Designing a nanobody against S-adenosylhomocysteine hydrolase

How do you grip a surface where oily side chains lie among charged and polar ones? Covering the former is favorable, but burying the latter costs them their water unless the binder offers partners. That is the problem at this site, formed by helices and a loop, on S-adenosylhomocysteine hydrolase from Vibrionaceae.

Here is the target: MLLDAFRALFWREFNSIHDGAAYFHVRPVTVKRWLDGSTPPNPMAEKLLIIKARGYLPNDLNWQGFKVNEARAVIITPDGREFAPRELEAFPLWRDQYHALKDRYGLIERPPVKPAAAPVTIYRGGKRKQPAPWIPTRDKMK

And here is our starting nanobody: QVQLVESGGGLVQPGRSLRLSCAASGYDSEDYKNAWYRQAPGKQRELVASIAMHDLTDYADSVKGRFTISRDNGKNTVYLQMNSLKPEDTAVYYCNVNDRKYWGQGTQVTVSS

A model of the two together, with the target as the first chain:
């Protein structure tokens, strides 16, 4: 890649020569030479920098089992569902529309008051089947 | 051993200029992205400007065209030239070297009529 592009990506992703050197597993002077233009960057380092700047799925428990298929341009969930980038961009809008419809019509029960309280689900005999235990006081039983 | 000393703050009228300095010791500041942050009372600290090697600079939208960050590697010092100052620029200004997690004491800039 061009020197100015490498410099711009490098300083977007790192705050110091030393952080970059640690990431690429090279000495700091090597990174300085790449940034000065006296030595071309290692091609593997350029590829790593591009991947880092694109954003990748981190190796942590919150992302376990998620993967990217580059050919189909999708994120794949651990249970095999696929989401395109446009679907992910649209999701907050769809979620907002869902909440607006839920607030107005109620999907299972009457619409909640704004801000929406969670809908009360009426389970079998909840009001009459299992009354709350009464805790007696010294003065009287309730 | 590592120290950052801000200077150049003060009270000025709107439309005037100030130049802040951040003198660094105990490390070579040219190896790091250096930054100026500011914090107004009751607000969170926000990035104002940053400078990296080869004069790669970035600015907050609110200061673009008015503020200029620069560096003198011979003096290990970073500068913030603040022109056309507005009352909303009133804050304590801090210099920072992100990798070192060091902050100076800050320098007060007050812009008022």
């Amino acid at each position: 890649m061009l020197l100015d592009a490498f410099r711009a990506l490098f300083w977007r992703e790192f705050n110091s020569i030393h952080d970059g050197a640690a990431y690429f597993h090279v000495r700091p002077v090597t990174v300085k030479r790449w940034l000065d233009g006296s030595t071309p960057p290692n091609p593997m380092a350029e590829k790593l920098l591009i991947i880092k700047a694109r954003g990748y799925l981190p190796n942590d428990l919150n992302w376990q089992g998620f993967k990217v298929n580059e050919a189909r341009a999708v994120i794949i969930t651990p249970d095999g569902r696929e989401f395109a980038p446009r679907e992910l961009e649209a999701f907050p809008l769809w979620r907002d529309q869902y909440h607006a419809l839920k607030d107005r019509y109620g999907l299972i029960e009457r619409p909640p008051v704004k801000p929406a309280a969670a809908p009360v689900t009426i389970y079998r005999g909840g009001k009459r089947k299992q009354p709350a235990p009464w805790i007696p006081t010294r003065d009287k039983m309730k | 051993q590592v120290q950052l000393v801000e200077s150049g703050g003060g009270l000025v009228q709107p439309g005037r200029s100030l130049r802040l300095s951040c003198a660094a010791s105990g490390y070579d500041s040219e190896d790091y992205k250096n930054a100026w942050y500011r914090q107004a009372p009751g607000k969170q600290r926000e990035l104002v400007a940053s400078i990296a090697m080869h004069d790669l600079t970035d600015y907050a939208d609110s200061v673009k065209g008015r503020f200029t960050i620069s560096r003198d590697n011979g003096k290990n010092t970073v500068y913030l030239q603040m022109n056309s100052l507005k009352p909303e620029d009133t804050a304590v200004y801090y210099c920072n070297v992100n990798d070192r997690k060091y902050w100076g004491q800050g320098t007060q800039v007050t812009v008022s009529s």

Every structure is computed, and every outcome is inferred from those predictions, with nothing measured. Numbering runs sequentially along each chain, without an antibody scheme. I identify binder residues by position, so a name like W11 always belongs to the target. A script chooses the replacements, each time modifying the best design so far, and they carry forward only if the mutant ranks higher.

1. We begin with Y to S at position 32, M to Y at position 53 and L to V at position 56. The tyrosine, in CDR1, rests against the target's S16 and H18, while the other two, in CDR2, touch W11. This mutant ranks lower than the start. Its placement on the target is uncertain, so contacts cannot tell us why.

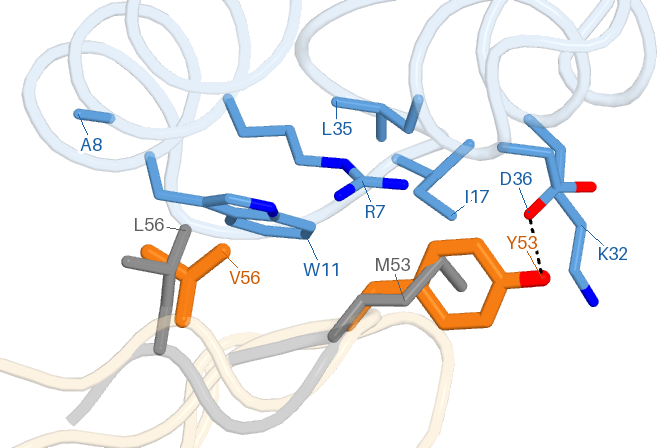
M to Y at position 53 and L to V at position 56 near the target's R7, W11 and L35, with old side chains gray, new ones orange and target residues blue. Here and below, any dashes link polar atoms that lie close in one sampled model; the discussion ignores those that don't recur across predictions.

2. Next come K to R at position 33, H to Y at position 54 and D to E at position 58. The lysine hydrogen-bonds to W11 and N15, the histidine meets R7, L35 and D36, and the aspartate has no lasting partner. The result ranks lower, with no reliable pose. Larger side chains may disturb those bonds, but we cannot separate the replacements.

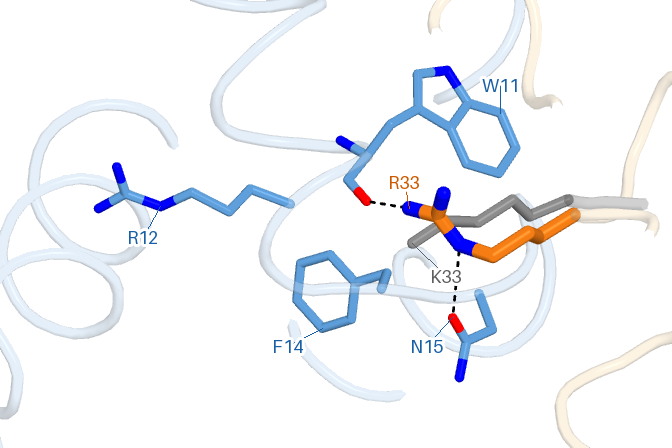
K to R at position 33, beside the target's W11 and N15.

3. Now take S to V at position 29, D to G at position 55 and D to E at position 58. None of the old residues consistently touches the target. The mutant ranks far lower and cannot be placed with confidence. Contacts offer no explanation, though altered loop shape is a possibility.

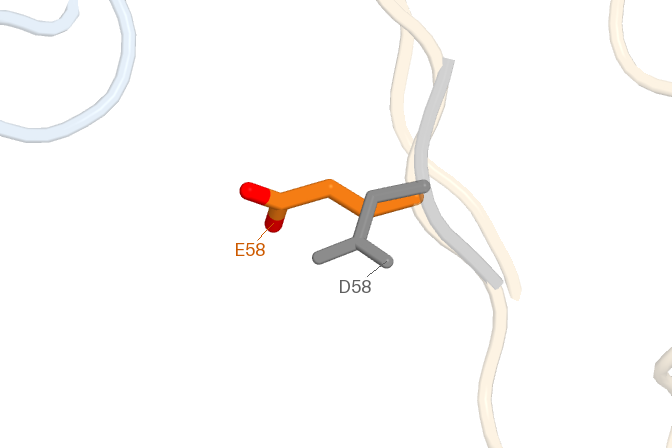
D to E at position 58, overlaid on the earlier pose, with no target residue close enough to draw.

4. We try Y to R at position 32, L to M at position 56 and D to N at position 99, in CDR3. The originals touch S16 and H18, W11, and N15, respectively. The starting design stays, because this mutant ranks lower. Without a dependable pose, the cause remains open.

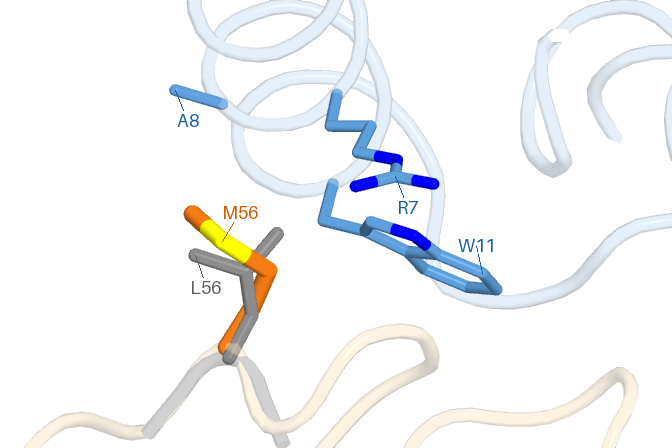
L to M at position 56, overlaid on the earlier pose near the target's R7, A8 and W11.

5. Consider M to S at position 53 with N to M at position 98. The old methionine lies against W11, and the asparagine grazes N15. This pair ranks higher, and both carry forward. The serine keeps the W11 contact and adds a hydrogen bond to it, while position 98 has no steady partner. That bond is a plausible reason, although neither replacement is tested alone.

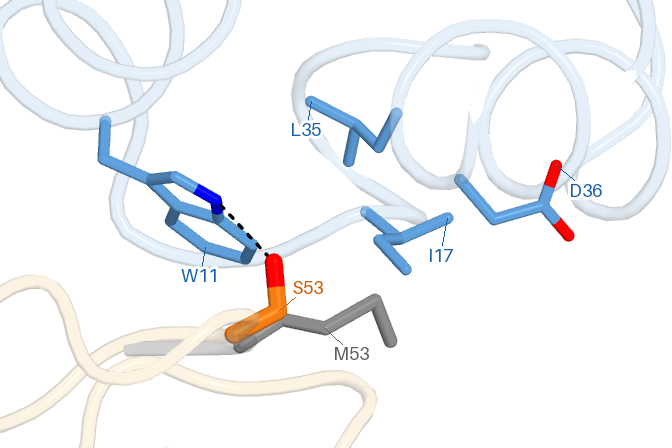
M to S at position 53, among the target's W11, I17, L35 and D36.

6. On that design we make D to Y at position 31, L to V at position 56 and R to Y at position 100. The aspartate pairs backbones with I17, hydrogen-bonds to H18 and forms a salt bridge with the target's K32. The leucine touches R7 and W11, and the arginine has no regular contact. The mutant ranks higher, so we keep all three. Tyrosine at position 31 retains the backbone bond and spreads across I17, H18, P28 and K32, which may repay the lost polar contacts. Valine keeps leucine's partners, and position 100 stays free. Elsewhere, position 30 gains a salt bridge to K32, and position 32 a hydrogen bond to H18.

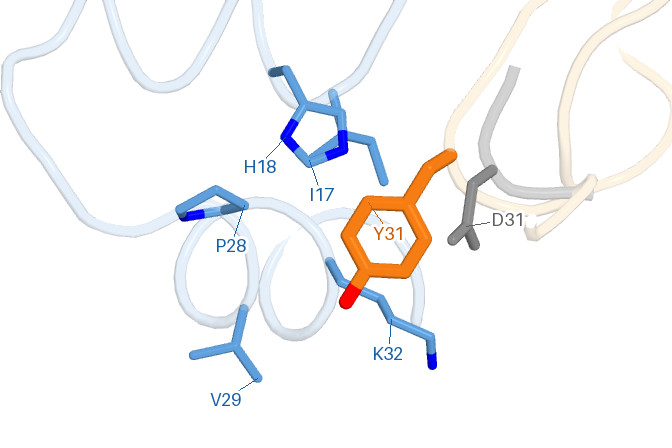
D to Y at position 31 near the target's I17, H18, P28 and K32, with the old binder overlaid on the new pose.

7. Here we have E to V at position 30, Y to M at position 32 and D to H at position 99. The glutamate pairs with K32, the tyrosine engages S16 and H18, and the aspartate touches N15 and bonds to S16, close to the similarly charged D19. The combination ranks lower. Histidine bonds to both S16 and D19, but valine and methionine only skim the target. The lost salt bridge and ring packing probably outweigh that gain.

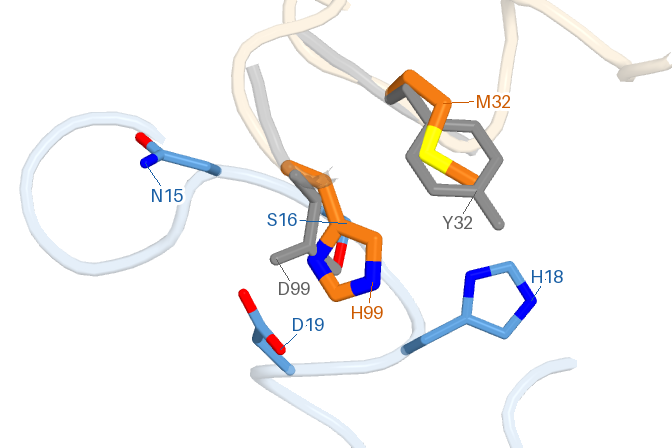
D to H at position 99 and Y to M at position 32, by the target's N15, S16, H18 and D19.

8. Our next mutant carries S to I at position 29, E to D at position 30 and D to G at position 99. The serine has no stable contact, the glutamate bridges to K32, and the aspartate sits against N15 and S16, near D19. It ranks higher and becomes the best design so far. Isoleucine finds no partner, position 30 keeps its bridge despite nearing the negative D36, and glycine just brushes N15. Position 54 gains a hydrogen bond to the L35 backbone, while position 31 loses P28 and position 32 its bond to H18. Relief of repulsion near D19 may contribute, though removing that charge does not suffice in mutant 7.

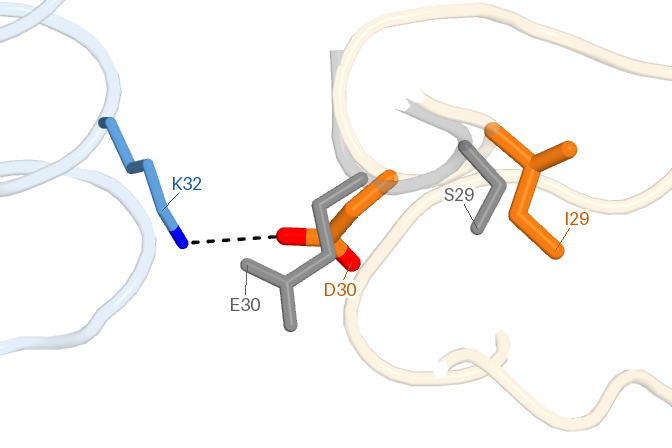
E to D at position 30 and S to I at position 29, with the target's K32.

9. What about Y to A at position 31 and G to I at position 99? The tyrosine covers I17, H18 and K32, while the glycine hardly reaches N15. This one ranks lower. Alanine keeps only the backbone bond, isoleucine makes glancing contacts, and both the K32 salt bridge and the L35 bond disappear. Losing the ring's packing is a likely cost.

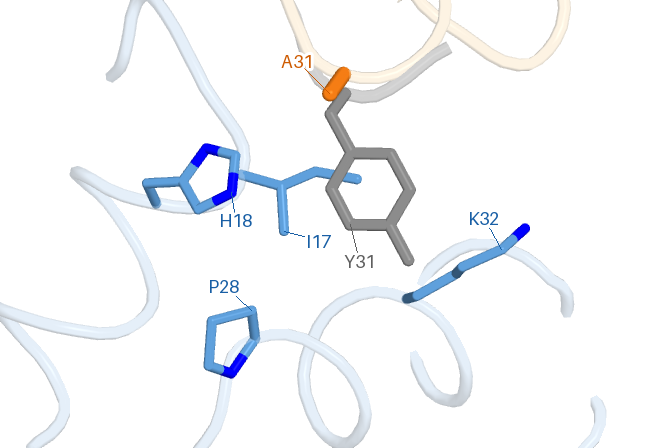
Y to A at position 31, facing the target's I17, H18, P28 and K32.

10. We turn to Y to R at position 31 and K to F at position 33. The tyrosine lies on I17, H18 and K32, and the lysine hydrogen-bonds to N15 and the W11 backbone. The mutant ranks far lower, and no trustworthy pose emerges. Phenylalanine's side chain cannot donate hydrogen bonds, and arginine might repel K32, but both explanations are conjecture.

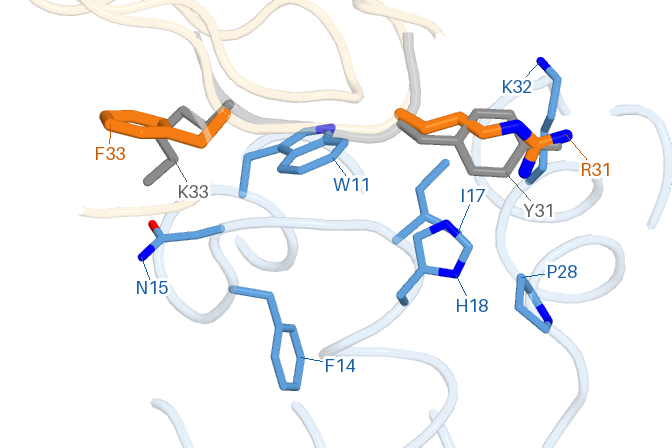
Y to R at position 31 and K to F at position 33, overlaid on the earlier pose by the target's W11, N15, H18 and K32.

11. Now come Y to S at position 31, Y to S at position 32 and H to Q at position 54. Together the tyrosines cover S16, I17, H18 and K32, while the histidine hydrogen-bonds to R7, L35 and D36. This set ranks far lower. The serines retain just the I17 backbone bond and faint contacts, and glutamine touches R7 and L35 without those hydrogen bonds. Thinning two parts of the interface at once probably explains the drop.

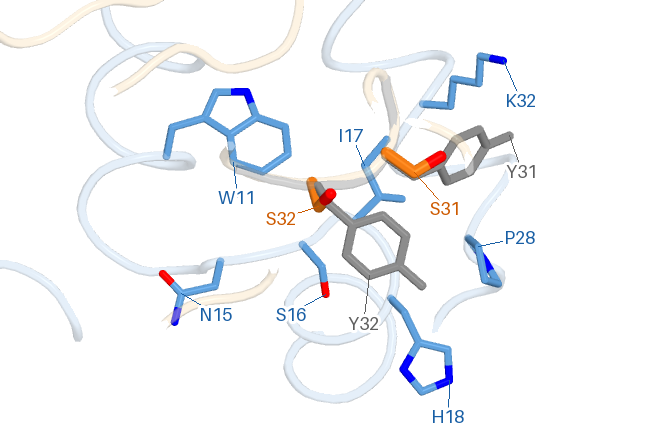
Y to S at positions 31 and 32, alongside the target's S16, I17, H18 and K32.

12. Take Y to D at position 31, S to M at position 53 and M to E at position 98. The tyrosine rests on I17, H18 and K32, the serine bonds to W11, and the methionine grazes N15. With two starting residues restored, the mutant ranks lower. Aspartate regains its H18 bond and K32 bridge, but position 30 loses its own bridge. Methionine touches W11 and L35 without a hydrogen bond, glutamate meets N15, and position 56 loses R7. Perhaps the neighboring acids compete for K32, and the missing W11 bond may also matter.

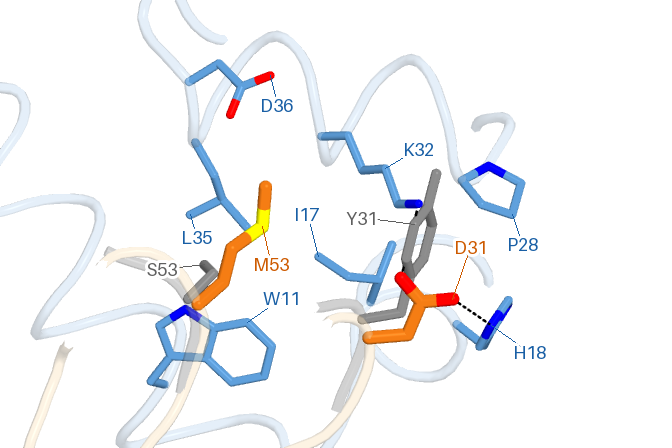
Y to D at position 31 and S to M at position 53, near the target's W11, H18, K32 and L35.

13. Next are Y to P at position 32 and K to Y at position 33. The old tyrosine contacts S16 and H18, and the lysine bonds to W11 and N15. The pair ranks far lower, with no convincing placement. Proline may distort the backbone between two residues that bond to the target's main chain, and tyrosine may substitute poorly for lysine.

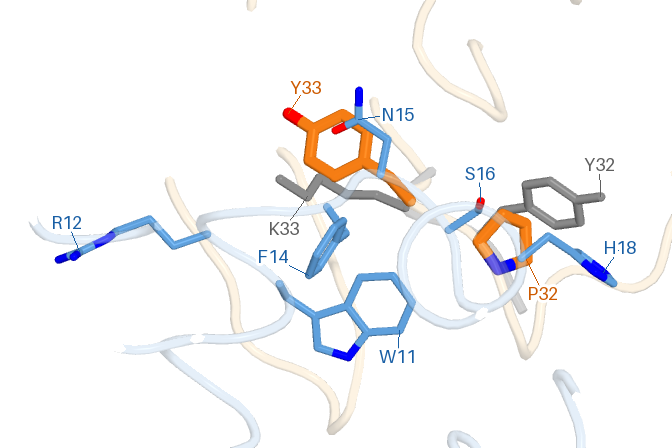
Y to P at position 32 and K to Y at position 33, overlaid on the earlier pose by the target's W11, N15, S16 and H18.

14. This mutant combines Y to G at position 31, G to I at position 99 and Y to L at position 100. Position 31 covers I17, H18 and K32, position 99 brushes N15, and position 100, in the best design so far, hydrogen-bonds to S16 and D19. It ranks far lower. Glycine keeps only the backbone bond, isoleucine leans on S16 and D19, and leucine has no steady contact. Position 32 also loses H18, and position 54 its L35 bond. Compared with mutant 9, the steeper fall may reflect glycine's flexibility or the lost bonds at position 100.

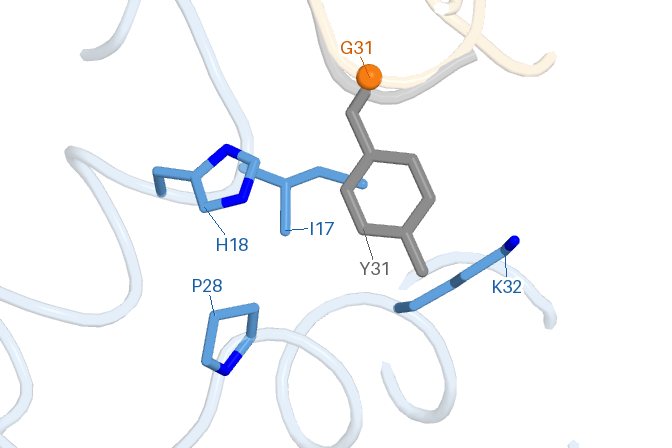
Y to G at position 31, opposite the target's I17, H18, P28 and K32.

15. Consider Y to H at position 32, K to I at position 33 and V to M at position 56. The tyrosine touches S16 and H18, the lysine bonds to W11 and N15, and the valine meets R7 and W11. The mutant ranks far lower, and the binder shifts. Histidine keeps only S16, while methionine preserves valine's partners. Isoleucine retains the packing and the backbone pairing with N15 but loses lysine's other hydrogen bonds, plausibly a major cost.

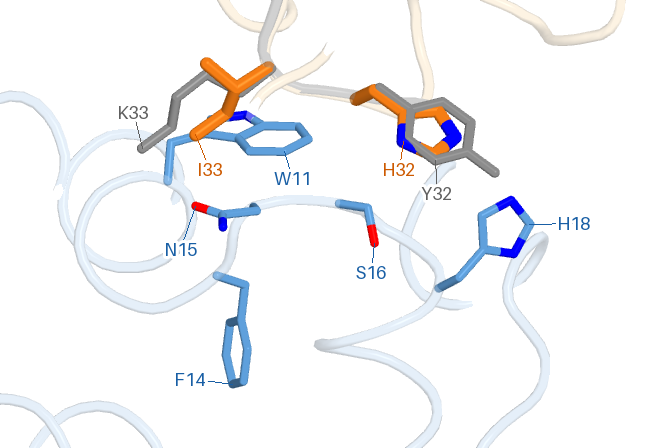
K to I at position 33 and Y to H at position 32 near the target's W11, N15, S16 and H18, with the old binder overlaid on the new pose.

The best design overall is mutant 8, which also inherits the replacements of mutants 5 and 6. It ranks far higher than the start, and its interface is predicted with moderate confidence.

Its sequence is: QVQLVESGGGLVQPGRSLRLSCAASGYDIDYYKNAWYRQAPGKQRELVASIASHDVTDYADSVKGRFTISRDNGKNTVYLQMNSLKPEDTAVYYCNVMGYKYWGQGTQVTVSS

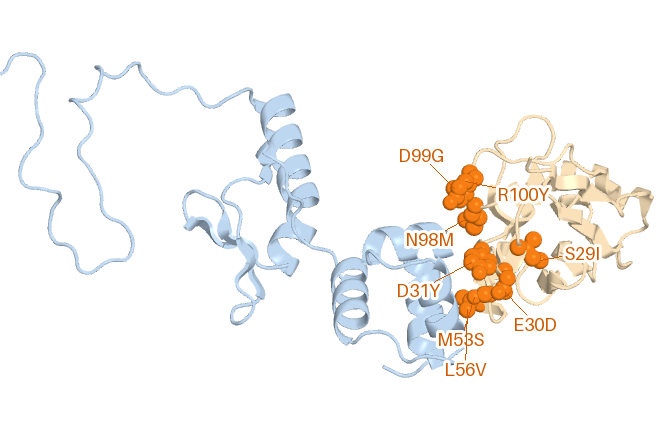
The whole final complex, with the target pale blue, the binder pale orange and side chains that differ from the start as orange spheres.

So what does this target want? Since replacements always come in groups, each preference is an inference. In CDR1, the predictions favor an acid at position 30 for the target's K32, tyrosines at positions 31 and 32 to cover S16 through H18, and lysine at position 33 to bond with W11 and N15, all supported by backbone pairing with I17 and N15.

In CDR2, they favor compact residues around W11: alanine at position 52, a hydrogen-bonding serine at position 53 and valine at position 56. Histidine at position 54 supplies bonds to R7, L35 and D36. In CDR3, they favor uncharged glycine at position 99 and a tyrosine at position 100 that reaches S16 and D19.

They argue against shrinking the CDR1 tyrosines, giving up the histidine's hydrogen bonds or replacing the lysine at position 33. More tentatively, they discourage placing an acid beside the target's D19.